# Editing a nanobody against the probable Fe(2+)-trafficking protein

Target, the probable Fe(2+)-trafficking protein: MSRTIFCTFLQREAEGQDFQLYPGELGKRIYNEISKEAWAQWQHKQTMLINEKKLNMMNAEHRKLLEQEMVNFLFEGKEVHIEGYTPEDKK

Starting nanobody, numbered sequentially along the chain: QWQLVESGGGLVQAGGSLRLSCTASGFPIRYFDVGWYRQTAGNEREWVAFIFSSGTTLYADSVKGRFTISRDNAKNTVYLQMNSLKPEDTAVYYCAAFLTISLLVSWGQGTPVTVSS

All structures and binding outcomes here are computed predictions rather than measurements.

## Round 1

Problem: With the starting nanobody as the baseline, what do the edits D33→Y, S102→Q and L103→S do?

Solution: They are predicted to weaken binding greatly, so the baseline stays. Binder D33 normally hydrogen-bonds to target Y22. In the CDR3 loop, S102 rests against target W39 and W42 and hydrogen-bonds to W42, Q43 and Q46, while L103 meets target Q46 and M57. The variant cannot be placed reliably, so crowding and lost contacts are only possible explanations.

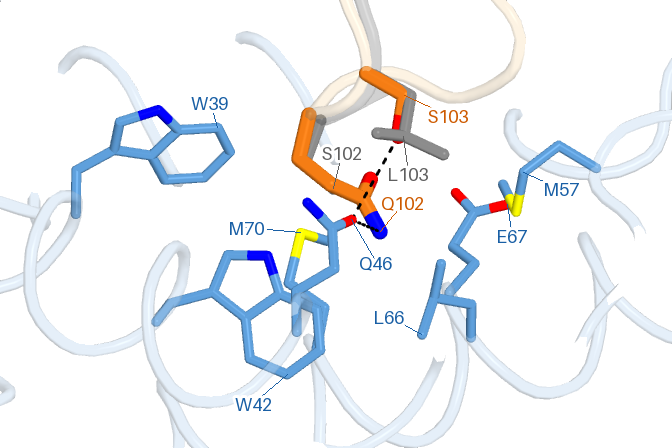
S102→Q and L103→S near target W39, W42, Q46 and M57, with old side chains gray, new ones orange and target residues blue. Throughout, dashed lines are the polar contacts of just the one model drawn; the text goes by what most predictions agree on, which may be fewer bonds.

## Round 2

Problem: How does the binder fare with F52→I, S54→R and S102→Y?

Solution: This set is predicted to impair binding and is dropped. In the baseline, F52 lies against target Y22 and S54 has no steady partner. No dependable pose emerges, but isoleucine may cover Y22 less well than a ring, and tyrosine may be too large beside target W39 and W42.

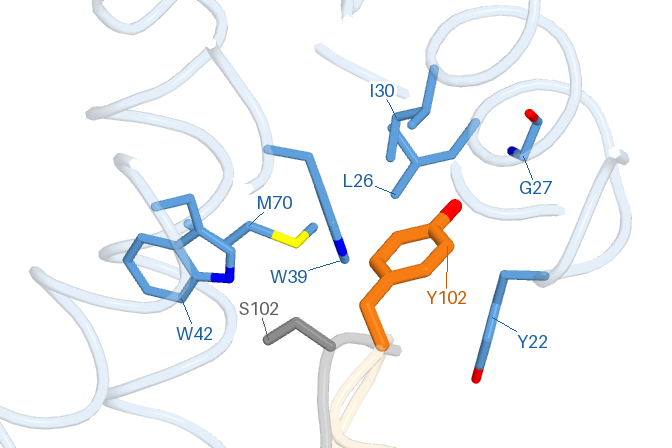
S102→Y with target Y22, W39 and W42.

## Round 3

Problem: What follows from Y31→E and L58→D in the binder?

Solution: Predicted binding is about unchanged, and the baseline stays. E31 keeps the contact with target M58 and adds a salt bridge to target R63. D58, however, only grazes target P23, where leucine sat snugly. Binder W2 also loses target M58, and binder F98 loses target Y22. Gains and losses may cancel.

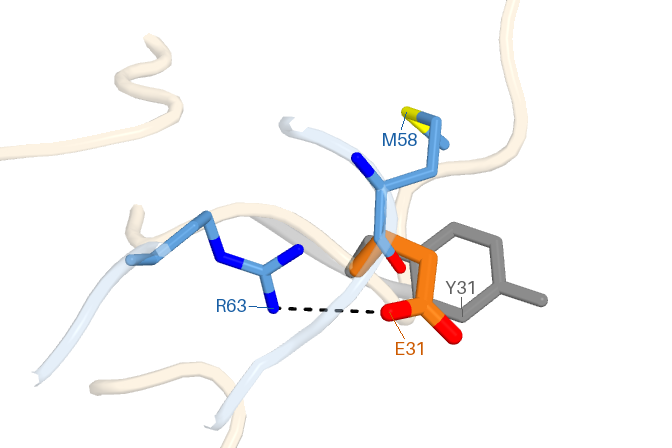
Binder Y31→E beside target M58 and R63.

## Round 4

Problem: What happens when binder Y31→E comes with F98→I and I101→F?

Solution: The combination is predicted to improve binding and becomes the baseline. E31 engages target R63 through a salt bridge and a backbone hydrogen bond, while I98 still touches target L21 and Y22. F101 lies among target Y22, L26, E67 and M70, giving up I30 but adding a backbone hydrogen bond to Y22. A ring plausibly suits this largely nonpolar pocket, though no edit can be credited alone.

Elsewhere, binder E44 gains target F19 and Y31, and binder W47 gains target Q20. Binder S102 loses its hydrogen bonds to target W42 and Q46.

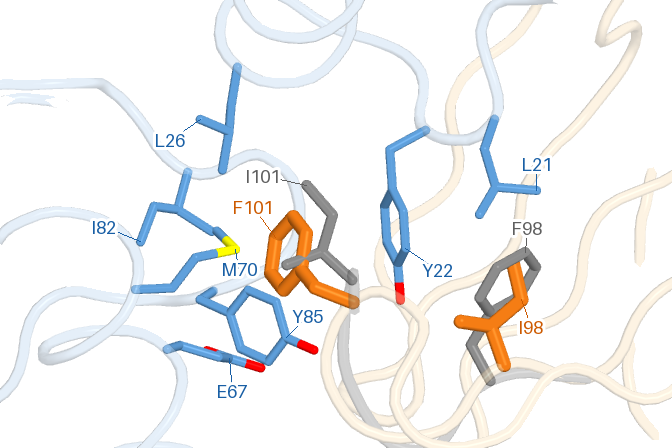
I101→F and F98→I with target L21, Y22, L26, E67 and M70.

## Round 5

Problem: What is the effect of two lysines, L58→K and F101→K?

Solution: They are predicted to impair binding severely, and neither is kept. L58 covers target P23, and F101 occupies the pocket by target L26 and M70. The variant has no trustworthy placement, but burying a charge against such nonpolar surfaces is generally costly.

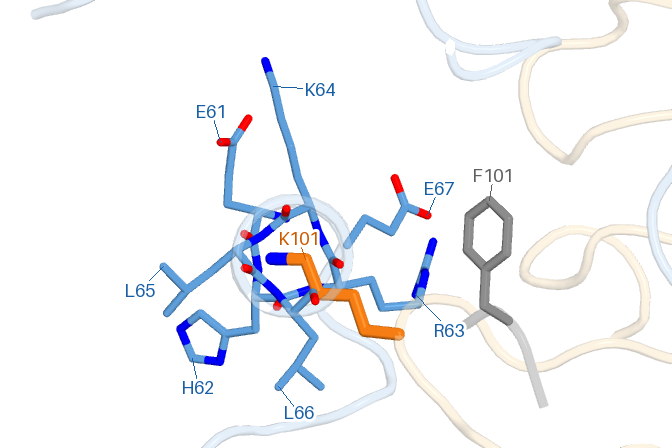
F101→K, laid onto the baseline pose, with target R63, L66 and E67.

## Round 6

Problem: How do S54→I, F101→R and L103→F affect the complex?

Solution: Binding is predicted to weaken sharply, leaving the baseline in place. R101 forms a salt bridge with target E67 but leaves Y22, L26 and M70. F103 meets target Y22, L26, I30 and W39, whereas leucine covered Q46, I50 and M57. I54 reaches target G84, while binder E31, E44 and W47 lose their packing against target M58, F19 and Q20, respectively. CDR3 appears to rearrange, and its new contacts apparently do not repay the losses.

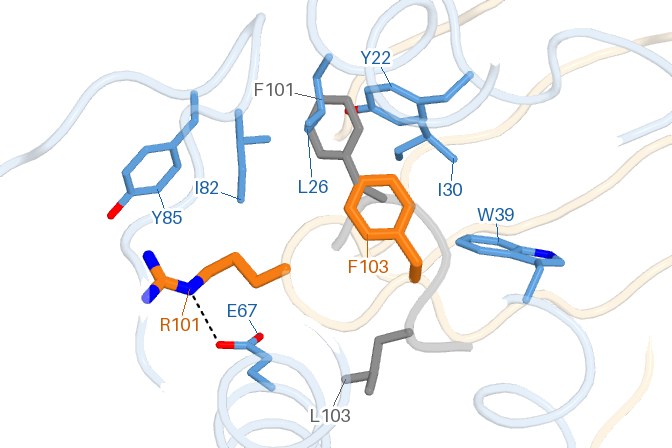
F101→R and L103→F near target Y22, W39, E67 and I82, with the old binder laid onto the new pose.

## Round 7

Problem: What do F50→G and F52→W do in CDR2?

Solution: The pair is predicted to weaken binding greatly and is discarded. Both baseline phenylalanines press against target Y22 and P23. Glycine removes one ring, and tryptophan may not fit in place of the other, although the pose is too uncertain to confirm this.

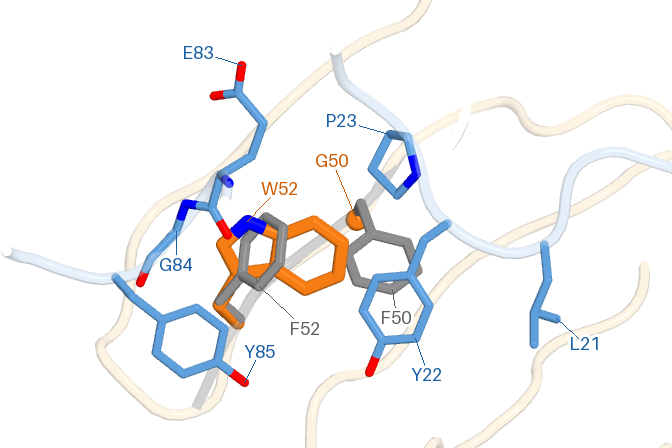
F52→W and F50→G, laid onto the baseline pose, with target Y22, P23 and G84.

## Round 8

Problem: How does a binder with L58→H, T100→G and F101→I compare with the baseline?

Solution: These edits are predicted to impair binding and are not carried forward. H58 preserves the contact with target P23, but G100 loses threonine's hold on target M57 and L66. I101 stays in the pocket without the backbone hydrogen bond to target Y22. Binder E44 also leaves target F19 and Y31 and sits near target D18, where like charges may repel.

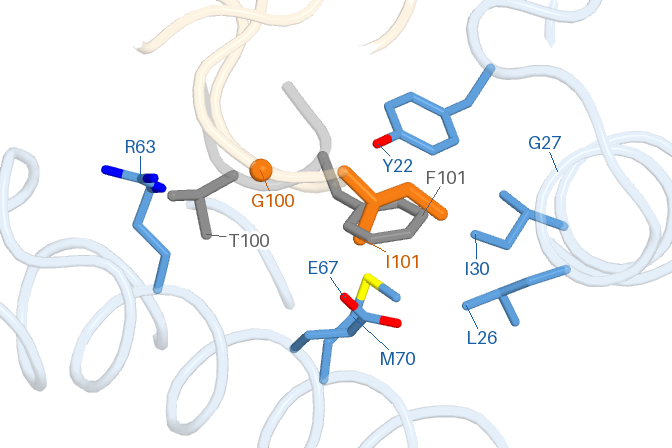
F101→I and T100→G with target Y22, L26, R63 and M70.

## Round 9

Problem: What comes of T100→S, S102→G and V105→T in CDR3?

Solution: Together they are predicted to strengthen binding, giving a new baseline. S100 trades contact with target M57 and L66 for a hydrogen bond to target Q46. G102 gives up serine's interaction with target W39, and T105 loses a faint touch on target L21. Contacts alone do not explain the gain well. Smaller residues at 100 and 102 may let the loop settle more comfortably.

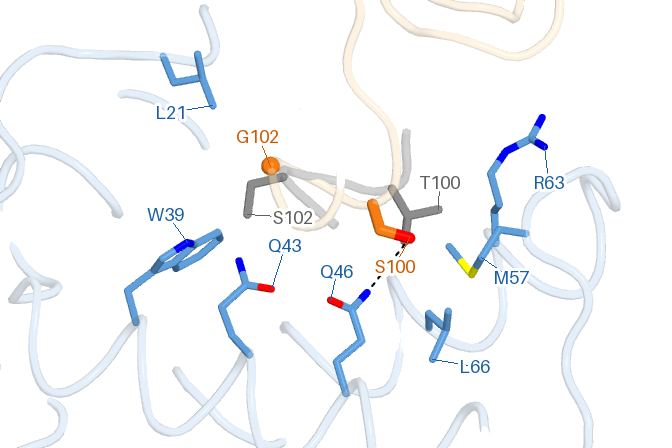
T100→S and S102→G near target W39, Q43, Q46 and M57.

## Round 10

Problem: What happens with F50→L and F52→L?

Solution: The leucines are predicted to impair binding heavily, so the phenylalanines stay. Those rings cover target Y22 and P23, with F52 now also reaching target E83, G84 and Y85. The variant finds no reliable pose. Since leucine is also hydrophobic, the result suggests that ring size or flatness matters at one or both positions.

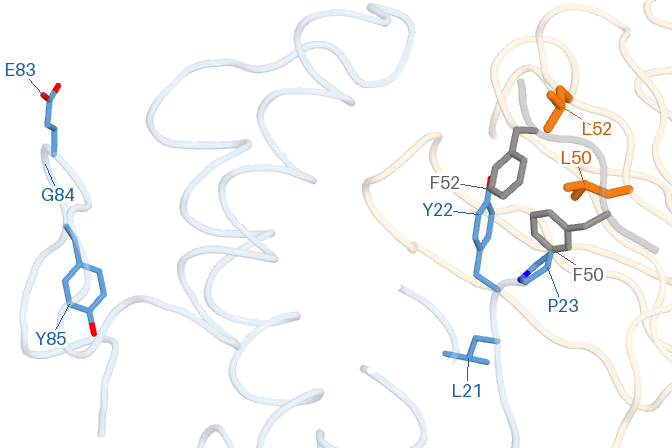
F52→L and F50→L with target Y22, P23, E83, G84 and Y85.

## Round 11

Problem: How does the binder respond to S54→T, I98→F and F101→I?

Solution: Binding is predicted to weaken greatly, and the baseline holds. T54 lacks serine's hydrogen bond to the backbone of target G84. F98 keeps target L21 and Y22, but I101 loses target E67, I82 and Y85. Binder D33 and F52 also lose packing against target Y22 and P23, respectively, suggesting a looser fit overall.

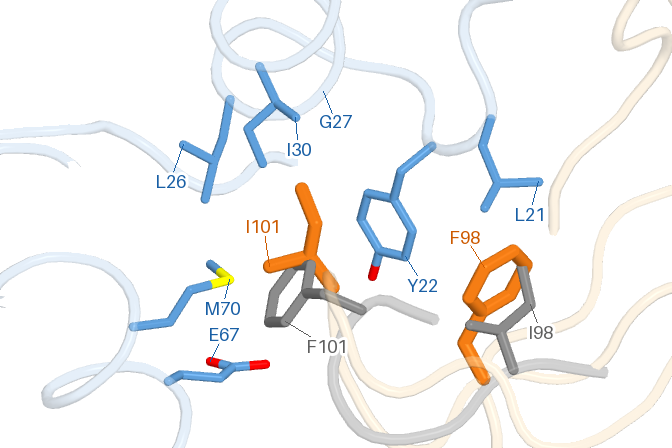
F101→I and I98→F with target L21, Y22, L26 and M70.

## Round 12

Problem: What results from E31→Y, F52→L and T105→V?

Solution: The trio is predicted to weaken binding and is set aside. Tyrosine at binder position 31 keeps target M58 but loses both bonds to target R63. L52 merely brushes target Y22, where phenylalanine covered a broad patch, and binder S54 and T56 lose target G84. V105 regains only a light touch on target L21.

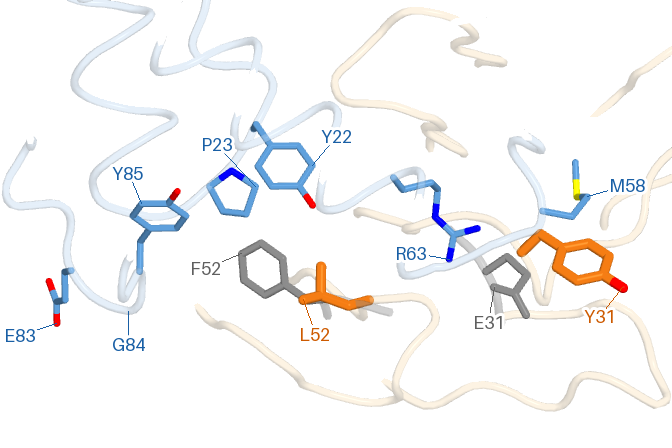
F52→L and E31→Y with target Y22, P23, M58 and R63.

## Round 13

Problem: What if E31→Y is joined by L58→A and I98→F?

Solution: This is predicted to impair binding severely, and nothing is kept. The edits remove the charge that pairs with target R63, shorten the side chain on target P23 and E83, and add bulk beside target L21 and Y22. Without a credible pose, any of these could contribute.

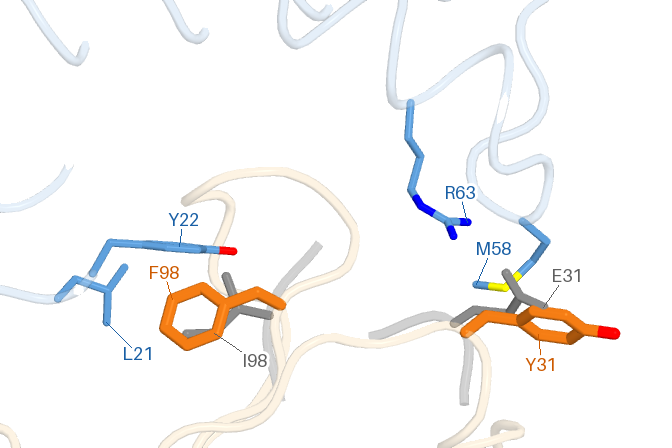
E31→Y and I98→F, laid onto the baseline pose, with target L21, Y22, M58 and R63.

## Round 14

Problem: What do S54→E and T57→I do in CDR2?

Solution: They are predicted to improve binding, and both enter the baseline. Neither new side chain has a steady target partner, and the hydrogen bond from S54 to target G84 disappears. Binder F101 gains target I30 and loses I82, while binder F52 loses target G84. The contacts offer no clear explanation, so the effect may be indirect.

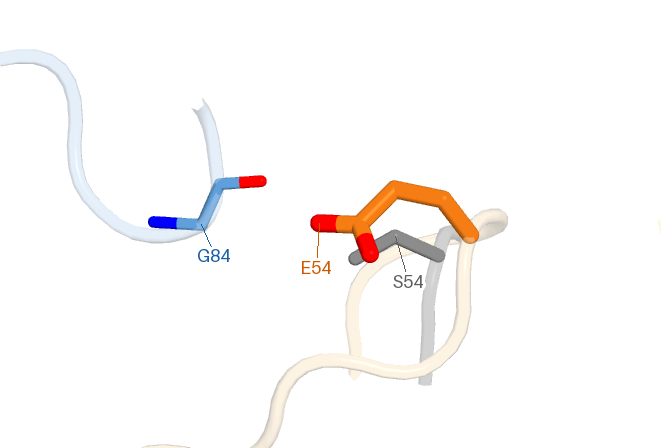
S54→E with target G84.

## Round 15

Problem: How do E31→K and F101→M change the interface?

Solution: The pair is predicted to weaken binding, so the baseline is retained. K31 still touches target M58, but its positive charge cannot pair with target R63. M101 keeps target Y22, E67 and M70 while losing L26, I30 and the backbone hydrogen bond to Y22. A flexible chain may fill this pocket less well than a ring. Binder L103 also loses target I50 and M57.

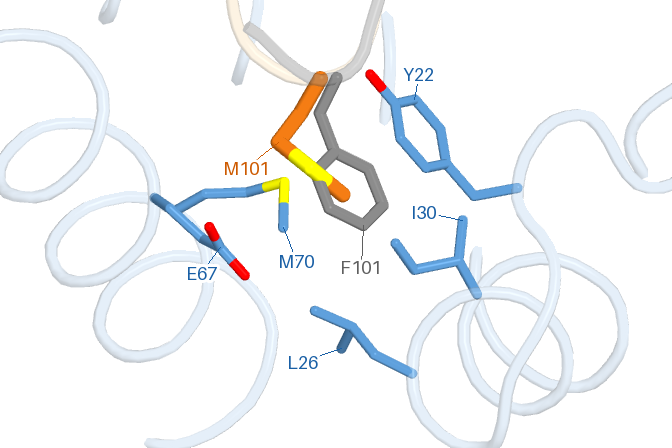
F101→M among target Y22, L26, I30, E67 and M70.

## Round 16

Problem: What is the outcome of E31→Y, T56→I and F101→I?

Solution: These edits are predicted to impair binding and are left out. The binder's new tyrosine again forfeits the bonds to target R63, and I101 loses target I30, E67 and the backbone hydrogen bond to Y22. Binder position 56 has no steady partner either way. New contacts from binder L99 to target M57 and binder G102 to target Q43 apparently do not compensate.

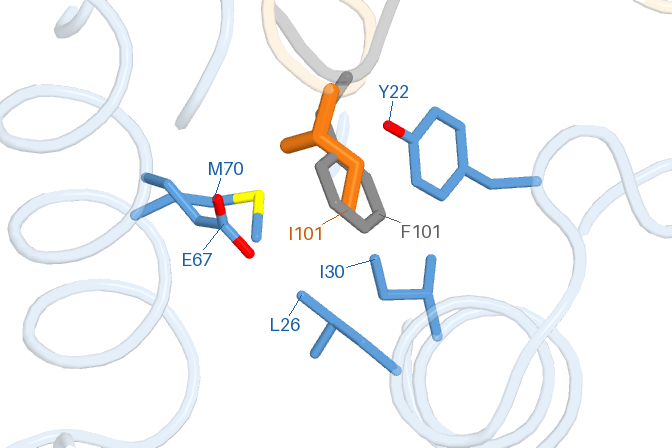
F101→I among target Y22, L26, I30, E67 and M70.

## What the predictions favor

The best design is the baseline from round 14: QWQLVESGGGLVQAGGSLRLSCTASGFPIREFDVGWYRQTAGNEREWVAFIFSEGTILYADSVKGRFTISRDNAKNTVYLQMNSLKPEDTAVYYCAAILSFGLLTSWGQGTPVTVSS

It carries Y31→E, S54→E, T57→I, F98→I, T100→S, I101→F, S102→G and V105→T. Together these are predicted to strengthen binding greatly over the start, with moderate confidence in the modelled interface.

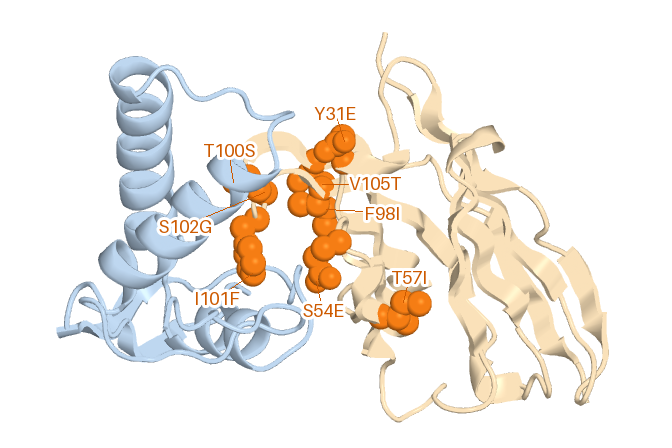
The final complex, with the target pale blue, the binder pale orange and side chains that differ from the start as orange spheres.

The predictions favor a binder that wraps the target loop from F19 to P23 in mostly aromatic side chains. Framework Y37, W47 and W107 take part, while F50 and F52 cover target Y22 and P23, supported by nonpolar L58 and I98 and a hydrogen bond from D33.

Against the target's helices, they favor phenylalanine at binder position 101 for the pocket by target L26, I30 and M70, and glutamate at 31 opposite target R63. Small residues at 100 and 102 suit the loop, with leucine at 103 against target Q46, I50 and M57.

Because edits always come in groups, each preference is an inference. The predictions argue against replacing the phenylalanines at binder positions 50 and 52, putting a positive charge or a nonaromatic side chain at 101, adding bulk at 102, or giving up the acidic partner for target R63.